# Shaping a minibinder for a Geodermatophilus anti-sigma-factor antagonist

The surface this binder covers is the edge of a β-sheet and the helix beside it, on an anti-sigma-factor antagonist from Geodermatophilus. The 84-residue minibinder lays its third strand along that edge, backbone to backbone, and rests its first helix against the target's helix.

Target sequence: MPVLSWDAAGPRHGGPQSFQVRIDLVGCRVDLAGHLDRRTVHLLHDAISTLLLTDGDTWVVDASHVTACDPAGIRGLGTAYRRALRHDRRLGLTGAPPFLHQELIRLRLDHHLLDGDRAATVPDPLSV

Starting binder sequence: QEKILIKFFLSLFIRYLEYPDDPDVQLQFRKNPDGTASIKFQYYDDKGEPTYVTARISKKDFKKLIKSIPKLKVKALIRKIKKK

The two are predicted to dock like this:
């Protein structure tokens, strides 16, 4: 088997439609890269399911390398948050790029997903 | 608990078992310096786009997954036959 790189995945690794999920069951986190949309959101749900194997009460989804997110992807993040709460865990979203941050604010999901330590309530220079 | 992890990797494992010589479907295991293990799948989705799924798991969970491989191979063979 060829040795594959385990470095952090970024959107530069593949085309705009490539997708990566990195699951860390030791650190209770999931890292996403690429397009989070109707075609890929099932991988987020499966990854969140594996976090139920951990004892951590705080789950982290890192979206710093998400390059596109359609309405199904947004709803998937909301679903993941509610699922964590149902199982007595709290899910926080970190590193959301400006376009995703703006969508979450517009849909009033920022207080749920971005409220890990109040970073979501600080005014963000969303236009860059 | 164990069933969730096995179910997640079973679908990827079946794809690997069906096409063991396909260079577009890759499965790798790595032991990390801290004693945990990493599993990496690389495959192409229905649209031909590359998909990368990796997992970092504890040594204990890795041992459980490895012990489950013969049962997973039987399940994969049954699913392959049913696809006919």
């Amino acid at each position: 088997m060829p040795v594959l790189s385990w470095d952090a995945a970024g959107p530069r690794h593949g085309g705009p439609q490539s997708f990566q999920v990195r699951i860390d069951l030791v650190g209770c986190r999931v890292d996403l890269a690429g397009h989070l949309d109707r075609r890929t959101v099932h991988l987020l749900h499966d990854a969140i399911s594996t976090l139920l194997l951990t004892d951590g009460d705080t789950w982290v989804v890192d979206a710093s390398h998400v390059t596109a997110c359609d309405p199904a992807g947004i709803r998937g993040l909301g679903t993941a948050y509610r699922r964590a709460l149902r199982h007595d865990r709290r899910l926080g979203l970190t590193g959301a790029p400006p376009f995703l941050h703006q969508e979450l604010i517009r849909l009033r999901l920022d207080h749920h997903l971005l409220d890990g330590d109040r970073a979501a309530t600080v005014p963000d220079p969303l236009s860059v | 608990q164990e069933k969730i992890l096995i179910k997640f990797f079973l679908s990827l494992f079946i794809r690997y078992l069906e096409y063991p010589d396909d260079p577009d479907v890759q499965l790798q295991f790595r032991k990390n310096p801290d004693g945990t293990a990493s599993i990496k799948f690389q495959y192409y989705d229905d649209k031909g786009e590359p998909t990368y799924v990796t997992a970092r798991i504890s040594k204990k969970d890795f041992k459980k997954l490895i012990k489950s491989i013969p049962k997973l191979k039987v399940k994969a063979l049954i699913r392959k036959i049913k696809k006919k």

All structures and binding changes here are computed, not measured. Each round mutates the reference, meaning the best binder so far, and is compared with it.

## 1. A55G

Q: Ala55, on the binder's third strand, just grazes target Ile23. If we swap in A55G, does the binder hold on any differently?

A: Yes, it is predicted to lose much of its hold, and no reliable bound structure emerges. Glycine removes the side chain and loosens the backbone, which probably unsettles the pairing strand.

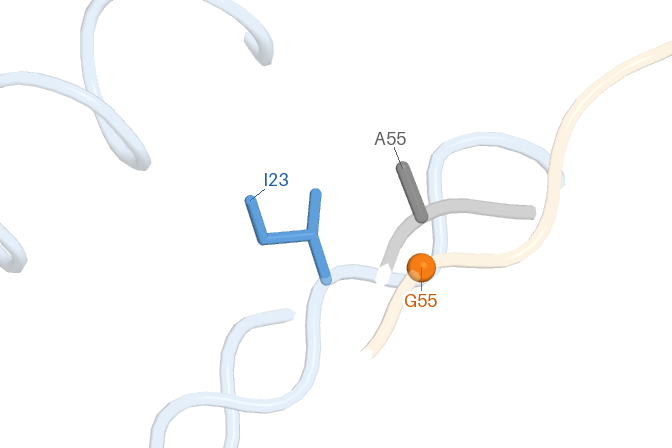
A55G beside target Ile23, with the old side chain in gray, the new residue in orange and the target in blue. Here and below, any dashes link polar atoms that lie close in one sampled model; the text counts only contacts that most of the models share.

## 2. K47S

Q: Lys47, in a binder loop, lies against target Arg39. What happens to binding in the K47S variant?

A: It likely goes up, and this design becomes the reference. Serine still touches Arg39 but carries no charge, so the gain plausibly comes from ending the repulsion between two positive side chains.

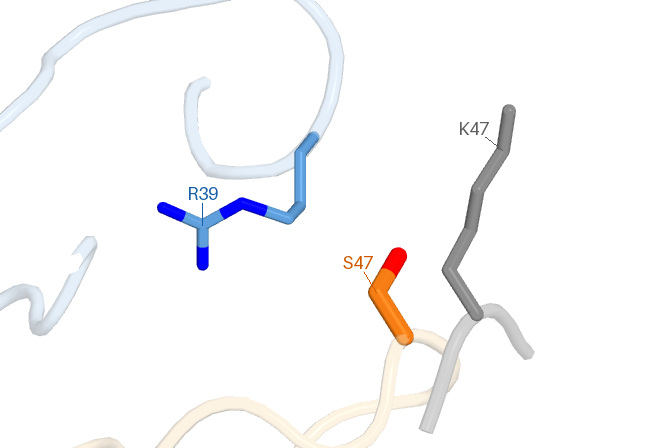
K47S next to target Arg39.

## 3. V53Y and S58I

Q: The binder's third-strand Val53 rests on target Val21 and Leu43, while its loop residue Ser58 brushes target Val26. Is binding worse or better with V53Y and S58I?

A: Far worse, by prediction, with no dependable placement on the target. Tyrosine may be too bulky for valine's space, though either mutation could be responsible.

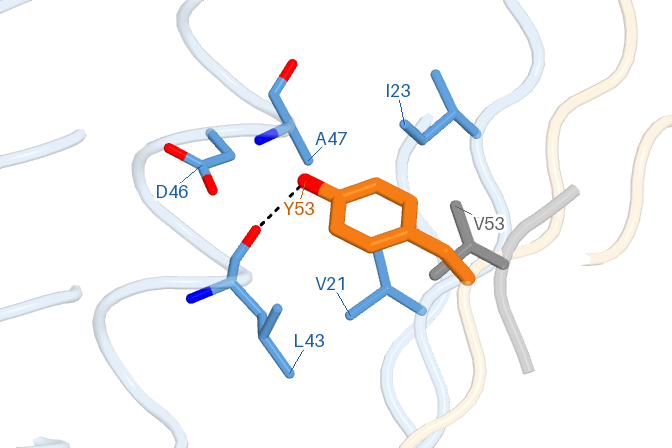
V53Y among target Val21, Ile23, Leu43, Asp46 and Ala47.

## 4. K40Y

Q: Lys40, on the binder's second strand, lies against target Trp6. Does swapping in K40Y change the binder's hold?

A: Yes, the modelled hold weakens. Tyrosine finds no lasting contact with the target. Lysine's flexible hydrocarbon stem can settle along a tryptophan ring, and a stiffer aromatic side chain apparently cannot do so from here.

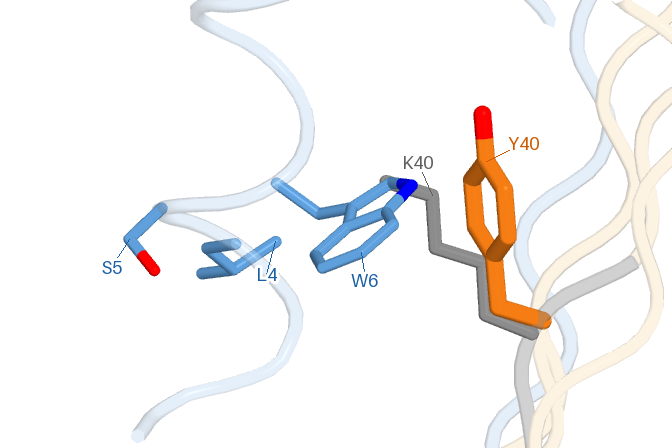
K40Y near target Leu4, Ser5 and Trp6.

## 5. A55Q

Q: Binder Ala55 offers target Ile23 only a light touch. What happens to binding in the A55Q variant?

A: It likely drops sharply, and the binder cannot be placed with confidence. Glutamine is long and polar, probably a poor match for the oily surface of target Ile23 and Leu25.

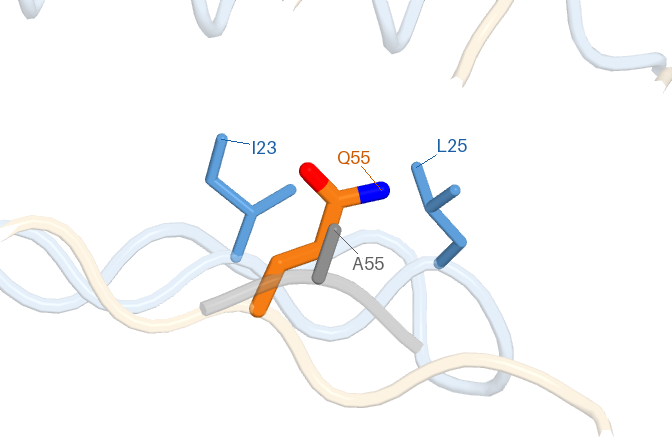
A55Q with target Ile23 and Leu25.

## 6. S47D

Q: The reference's loop residue Ser47 touches target Arg39. Is binding worse or better with S47D?

A: Worse, as computed. Aspartate could in principle pair with arginine, yet it keeps no stable target contact. Neutral serine outperforms both lysine and aspartate, suggesting that this spot is poorly suited to either charge.

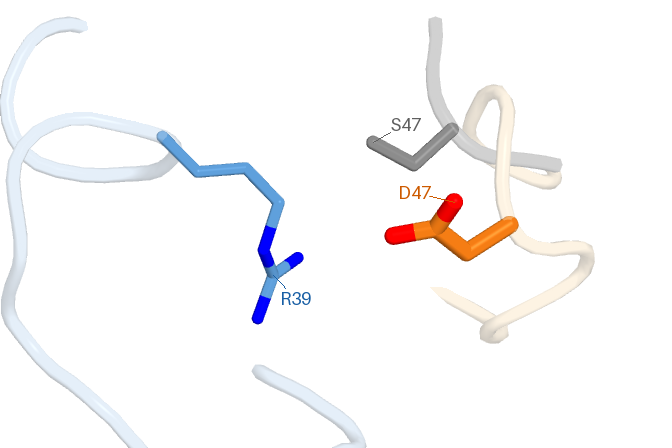
S47D beside target Arg39.

## 7. R56F

Q: On the binder's third strand, Arg56 forms a salt bridge with target Asp24, touches Val26, and shares backbone hydrogen bonds with Ile23 and Leu25. If we swap in R56F, does the binder hold on any differently?

A: Yes, its predicted hold is far weaker, with no trustworthy bound arrangement. Phenylalanine cannot supply the salt bridge, which may anchor this end of the strand.

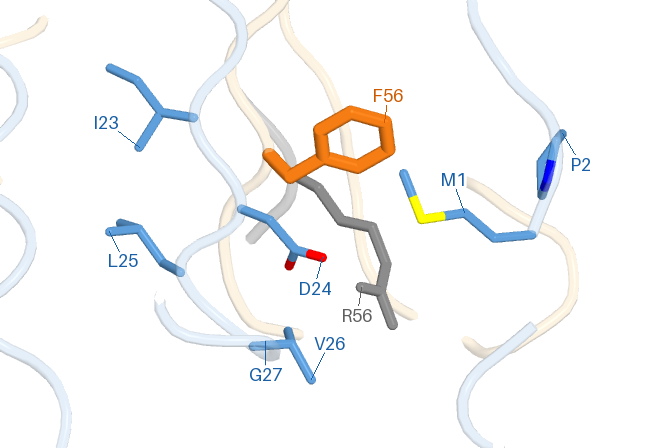
R56F laid onto the earlier design's pose, near target Ile23, Asp24, Leu25 and Val26.

## 8. D34N

Q: Asp34 sits in a binder loop with no consistent target contact. What happens to binding in the D34N variant?

A: It likely goes down. Asparagine makes no regular contact either, so the interface does not explain the loss. The aspartate may help shape the binder's own loop.

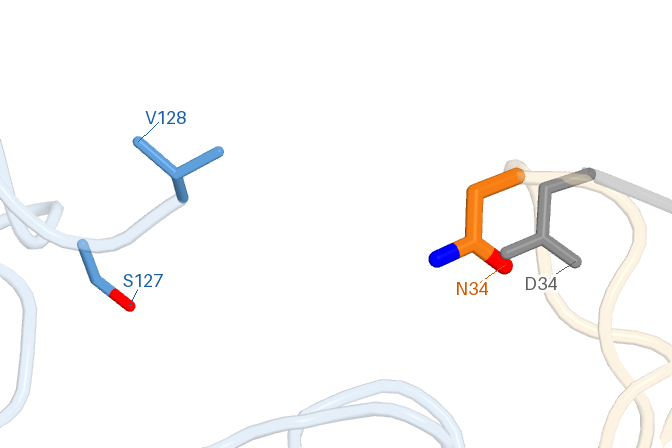
D34N with target Ser127 and Val128.

## 9. V53I

Q: Binder Val53 meets Val21 on the target's strand and Leu43 on its helix. Is binding worse or better with V53I?

A: Worse, in the prediction. Isoleucine keeps Leu43 but loses Val21. One extra carbon seems enough to disturb the fit, consistent with the loss in the round that included tyrosine here.

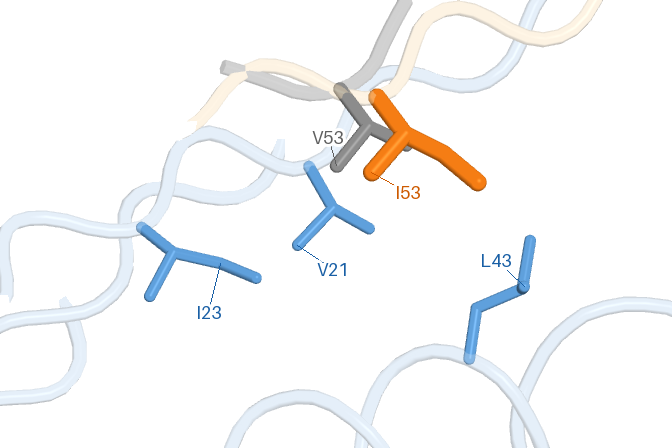
V53I among target Val21, Ile23 and Leu43.

## 10. D45Q

Q: Asp45, on the binder's second strand, forms a salt bridge with target Arg39. Does the binder hold on any differently with D45Q swapped in?

A: Yes, it is expected to hold less well. Glutamine only skims target Phe19, Arg39 and Thr40, and those faint contacts probably cannot replace a pair of opposite charges.

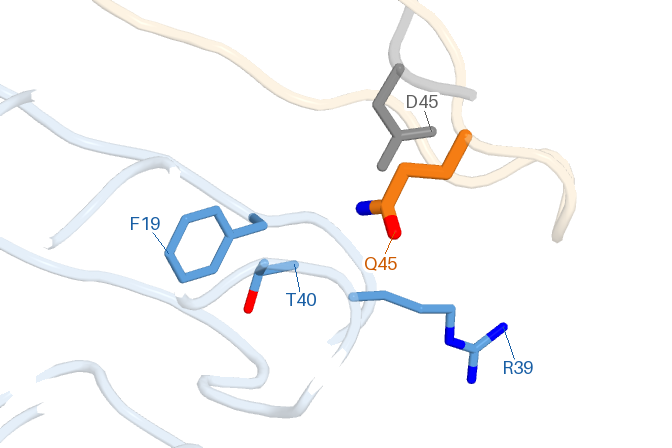
D45Q near target Phe19, Arg39 and Thr40.

## 11. Y52L and T54H

Q: On the binder's pairing strand, Tyr52 leans on target Gln20 and Thr54 on target Trp6. What happens to binding with Y52L and T54H?

A: It likely stays put, and the reference is kept. Leu52 still meets target Gln20, while His54 trades target Trp6 for Arg22. The backbone hydrogen bonds to target Phe19, Val21 and Ile23 survive, which may explain the tolerance, although opposing effects could also cancel.

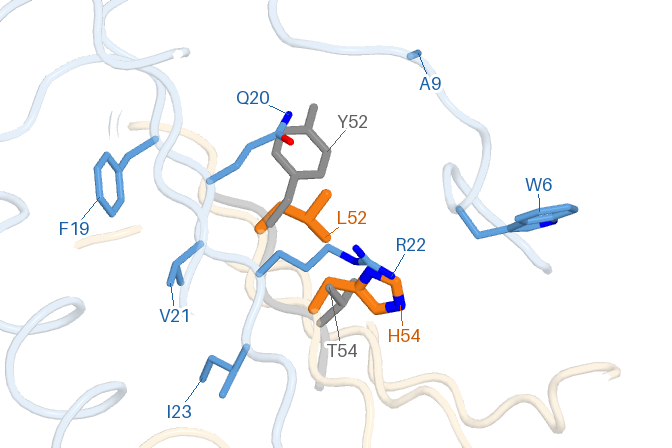
Y52L and T54H with target Trp6 and the strand from Phe19 to Ile23.

## 12. D45T and P50K

Q: Binder Asp45 pairs with target Arg39, and the binder's third-strand Pro50 touches target Ser18 while hydrogen-bonding to the backbone of Phe19. Is binding worse or better with D45T and P50K?

A: Much worse, as modelled, with no convincing complex. Losing the salt bridge, losing proline's rigidity and adding positive charge could all contribute, and this round cannot separate them.

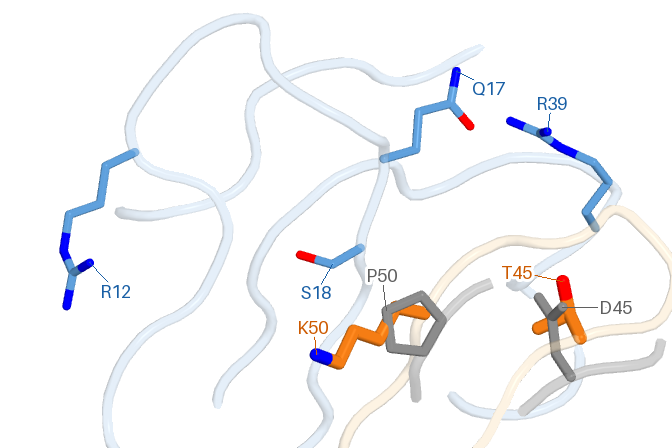
D45T and P50K near target Arg12, Gln17, Ser18 and Arg39.

## 13. R56Y

Q: Binder Arg56 lies across target Asp24 and Val26, pairing its charge with the former. If we swap in R56Y, does the hold change?

A: Yes, the computed hold falls steeply, and the binder's position becomes uncertain. Tyrosine fares like phenylalanine despite its hydroxyl, suggesting that this site needs arginine's charge, its flexible reach, or both.

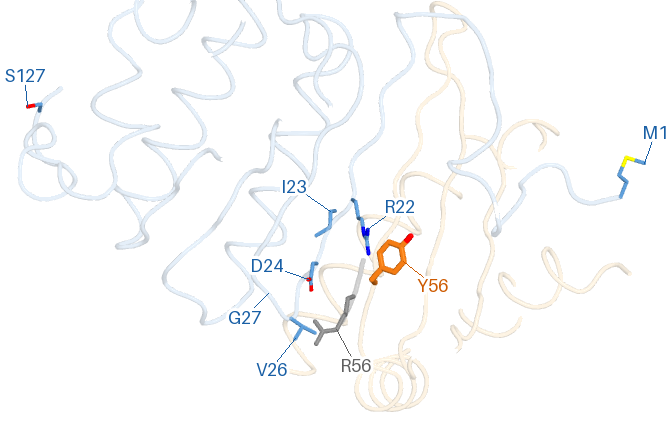
R56Y near target Arg22, Ile23, Asp24 and Val26.

## 14. D24S and Y43W

Q: The binder's own Asp24, in a loop, has no regular target contact, and its second-strand Tyr43 grazes target Leu43. What happens to binding with D24S and Y43W?

A: It likely goes down. Trp43 sits more fully against Leu43, but the binder shifts: its Thr51 gains target Phe19 while its Lys40 loses target Trp6. The shift may cost more than it brings, though neither mutation is tested alone.

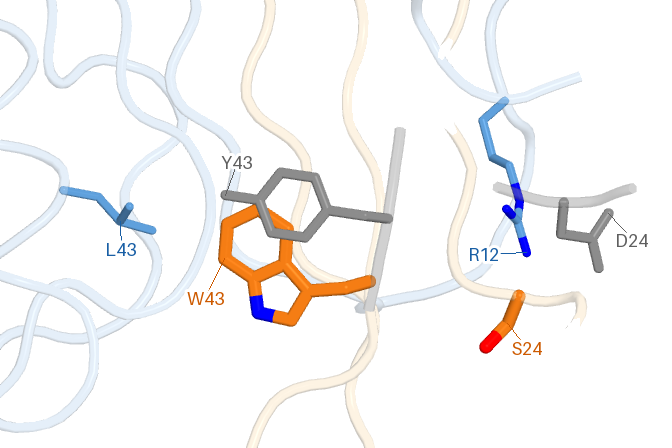
D24S and Y43W with target Arg12 and Leu43.

## 15. D34E and E49D

Q: Binder Asp34 has no steady partner on the target, while the binder's third-strand Glu49 touches target Gln17 and hydrogen-bonds to its backbone. Is binding worse or better with D34E and E49D?

A: Predicted to be worse. Asp49 keeps the Gln17 contacts and adds a salt bridge to target Arg39, while Glu34 stays unengaged. These contacts do not account for the decline. Losing Asp34 may matter, as in round 8.

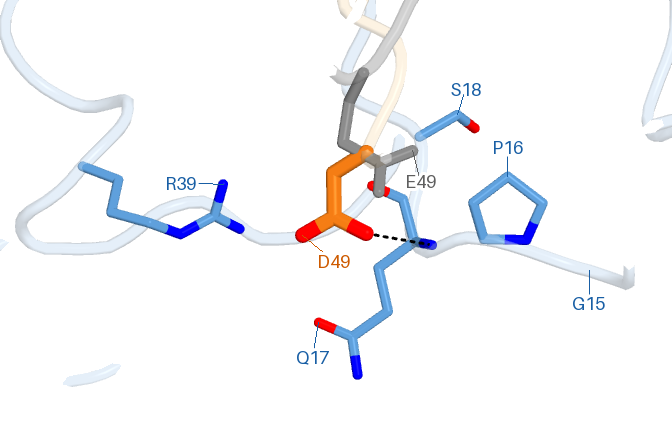
E49D near target Gln17, Ser18 and Arg39.

## 16. D34I

Q: The binder's loop residue Asp34 makes no lasting target contact. Does swapping in D34I alter the hold?

A: Yes, a large loss is predicted. Isoleucine does not engage the target either, so the cause may be internal. Aspartate often stabilizes turns, which a branched, oily residue could do even less well than asparagine or glutamate.

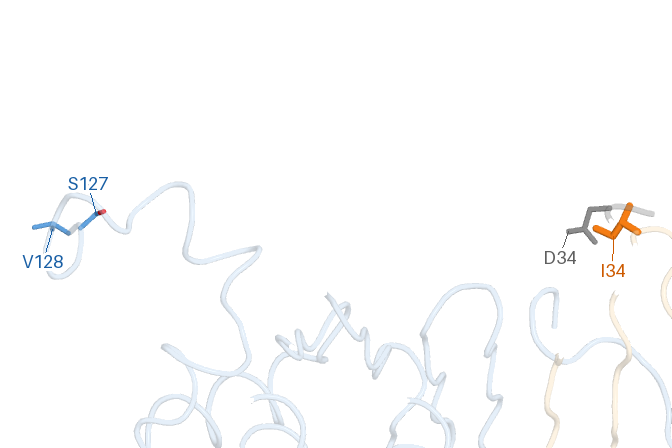
D34I with target Ser127 and Val128.

## 17. G48K

Q: Gly48 begins the binder's third strand and has no stable target contact. What happens to binding in the G48K variant?

A: It likely goes down. Lysine gains no consistent contact, and the binder shifts on the target. Glycine allows backbone angles that other residues resist, and the turn into this strand may need them.

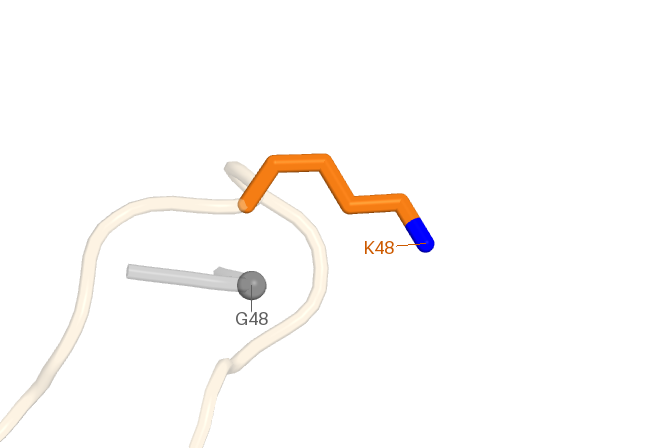
G48K, with no target residue close enough to draw.

## 18. Y52I and A55V

Q: Along the binder's third strand, Tyr52 rests on target Gln20 and Ala55 just reaches target Ile23. Is binding worse or better with Y52I and A55V?

A: Far better, by prediction, and this design becomes the reference. Val55 nestles against target Ile23 and Leu25. Ile52 keeps Gln20 and its backbone bonds while adding target His13, and binder Thr54 gains target Arg22. Both new residues branch at the β-carbon, which favors strands, and valine plausibly fills a hydrophobic space that glycine, alanine and glutamine suit less well. The credit belongs to the pair, since neither is tested alone.

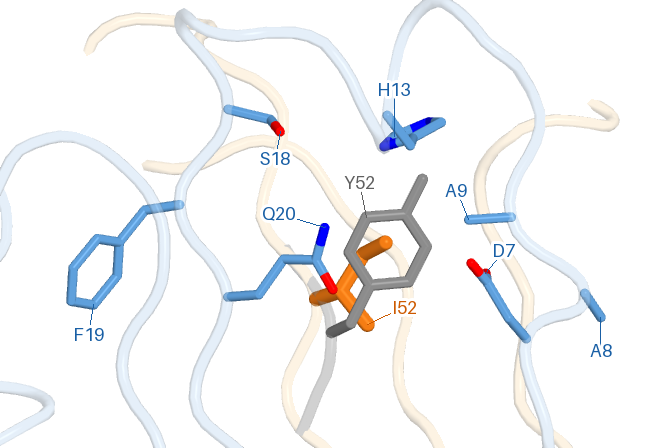
Y52I near target His13, Ser18, Phe19 and Gln20.

## 19. E2Q

Q: Glu2, in the binder's first helix, lightly touches target Leu53. If we swap E2Q into the new reference, does it hold on any differently?

A: Not really; the predicted hold is about the same, and the mutation is not kept. Gln2 has no persistent target contact, so the original touch probably contributes little.

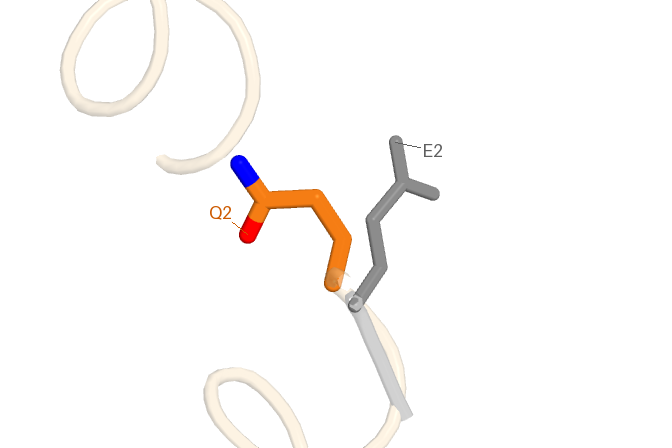
E2Q, with no target residue near enough to show.

## What this target wants from a binder

The best design is that of round 18, carrying K47S, Y52I and A55V. It is predicted to bind far better than the start, and its interface is modelled with confidence.

Final binder sequence: QEKILIKFFLSLFIRYLEYPDDPDVQLQFRKNPDGTASIKFQYYDDSGEPTIVTVRISKKDFKKLIKSIPKLKVKALIRKIKKK

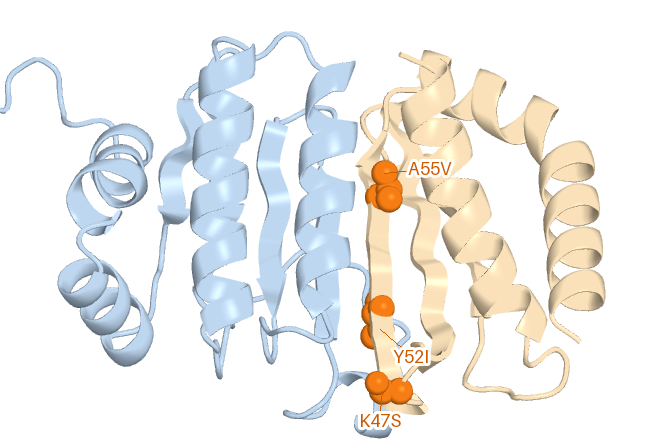
The final complex, with the target in pale blue, the binder in pale orange and the side chains changed by K47S, Y52I and A55V as orange spheres.

The predictions favor a binder that extends the target's sheet. Binder Pro50, Ile52, Thr54 and Arg56 pair through their backbones with target Phe19, Val21, Ile23 and Leu25. Compact hydrophobic side chains suit this binder strand: valine at 53 against target Leu43, and isoleucine at 52 together with valine at 55. Alongside, binder Lys40 lies on target Trp6. Binder Ile4, Leu5 and Phe8 cover the target's helix, though no round tests them.

The favored charges are precisely placed: binder Arg56 opposite target Asp24, and binder Asp45 opposite target Arg39, with a small neutral residue at binder position 47.

The predictions disfavor glycine or a long polar side chain at binder position 55, residues larger than valine at 53, aromatic rings at 40 or 56, and loss of the charge at 45. They also favor leaving binder Asp34 and Gly48 in place, even though neither holds the target directly.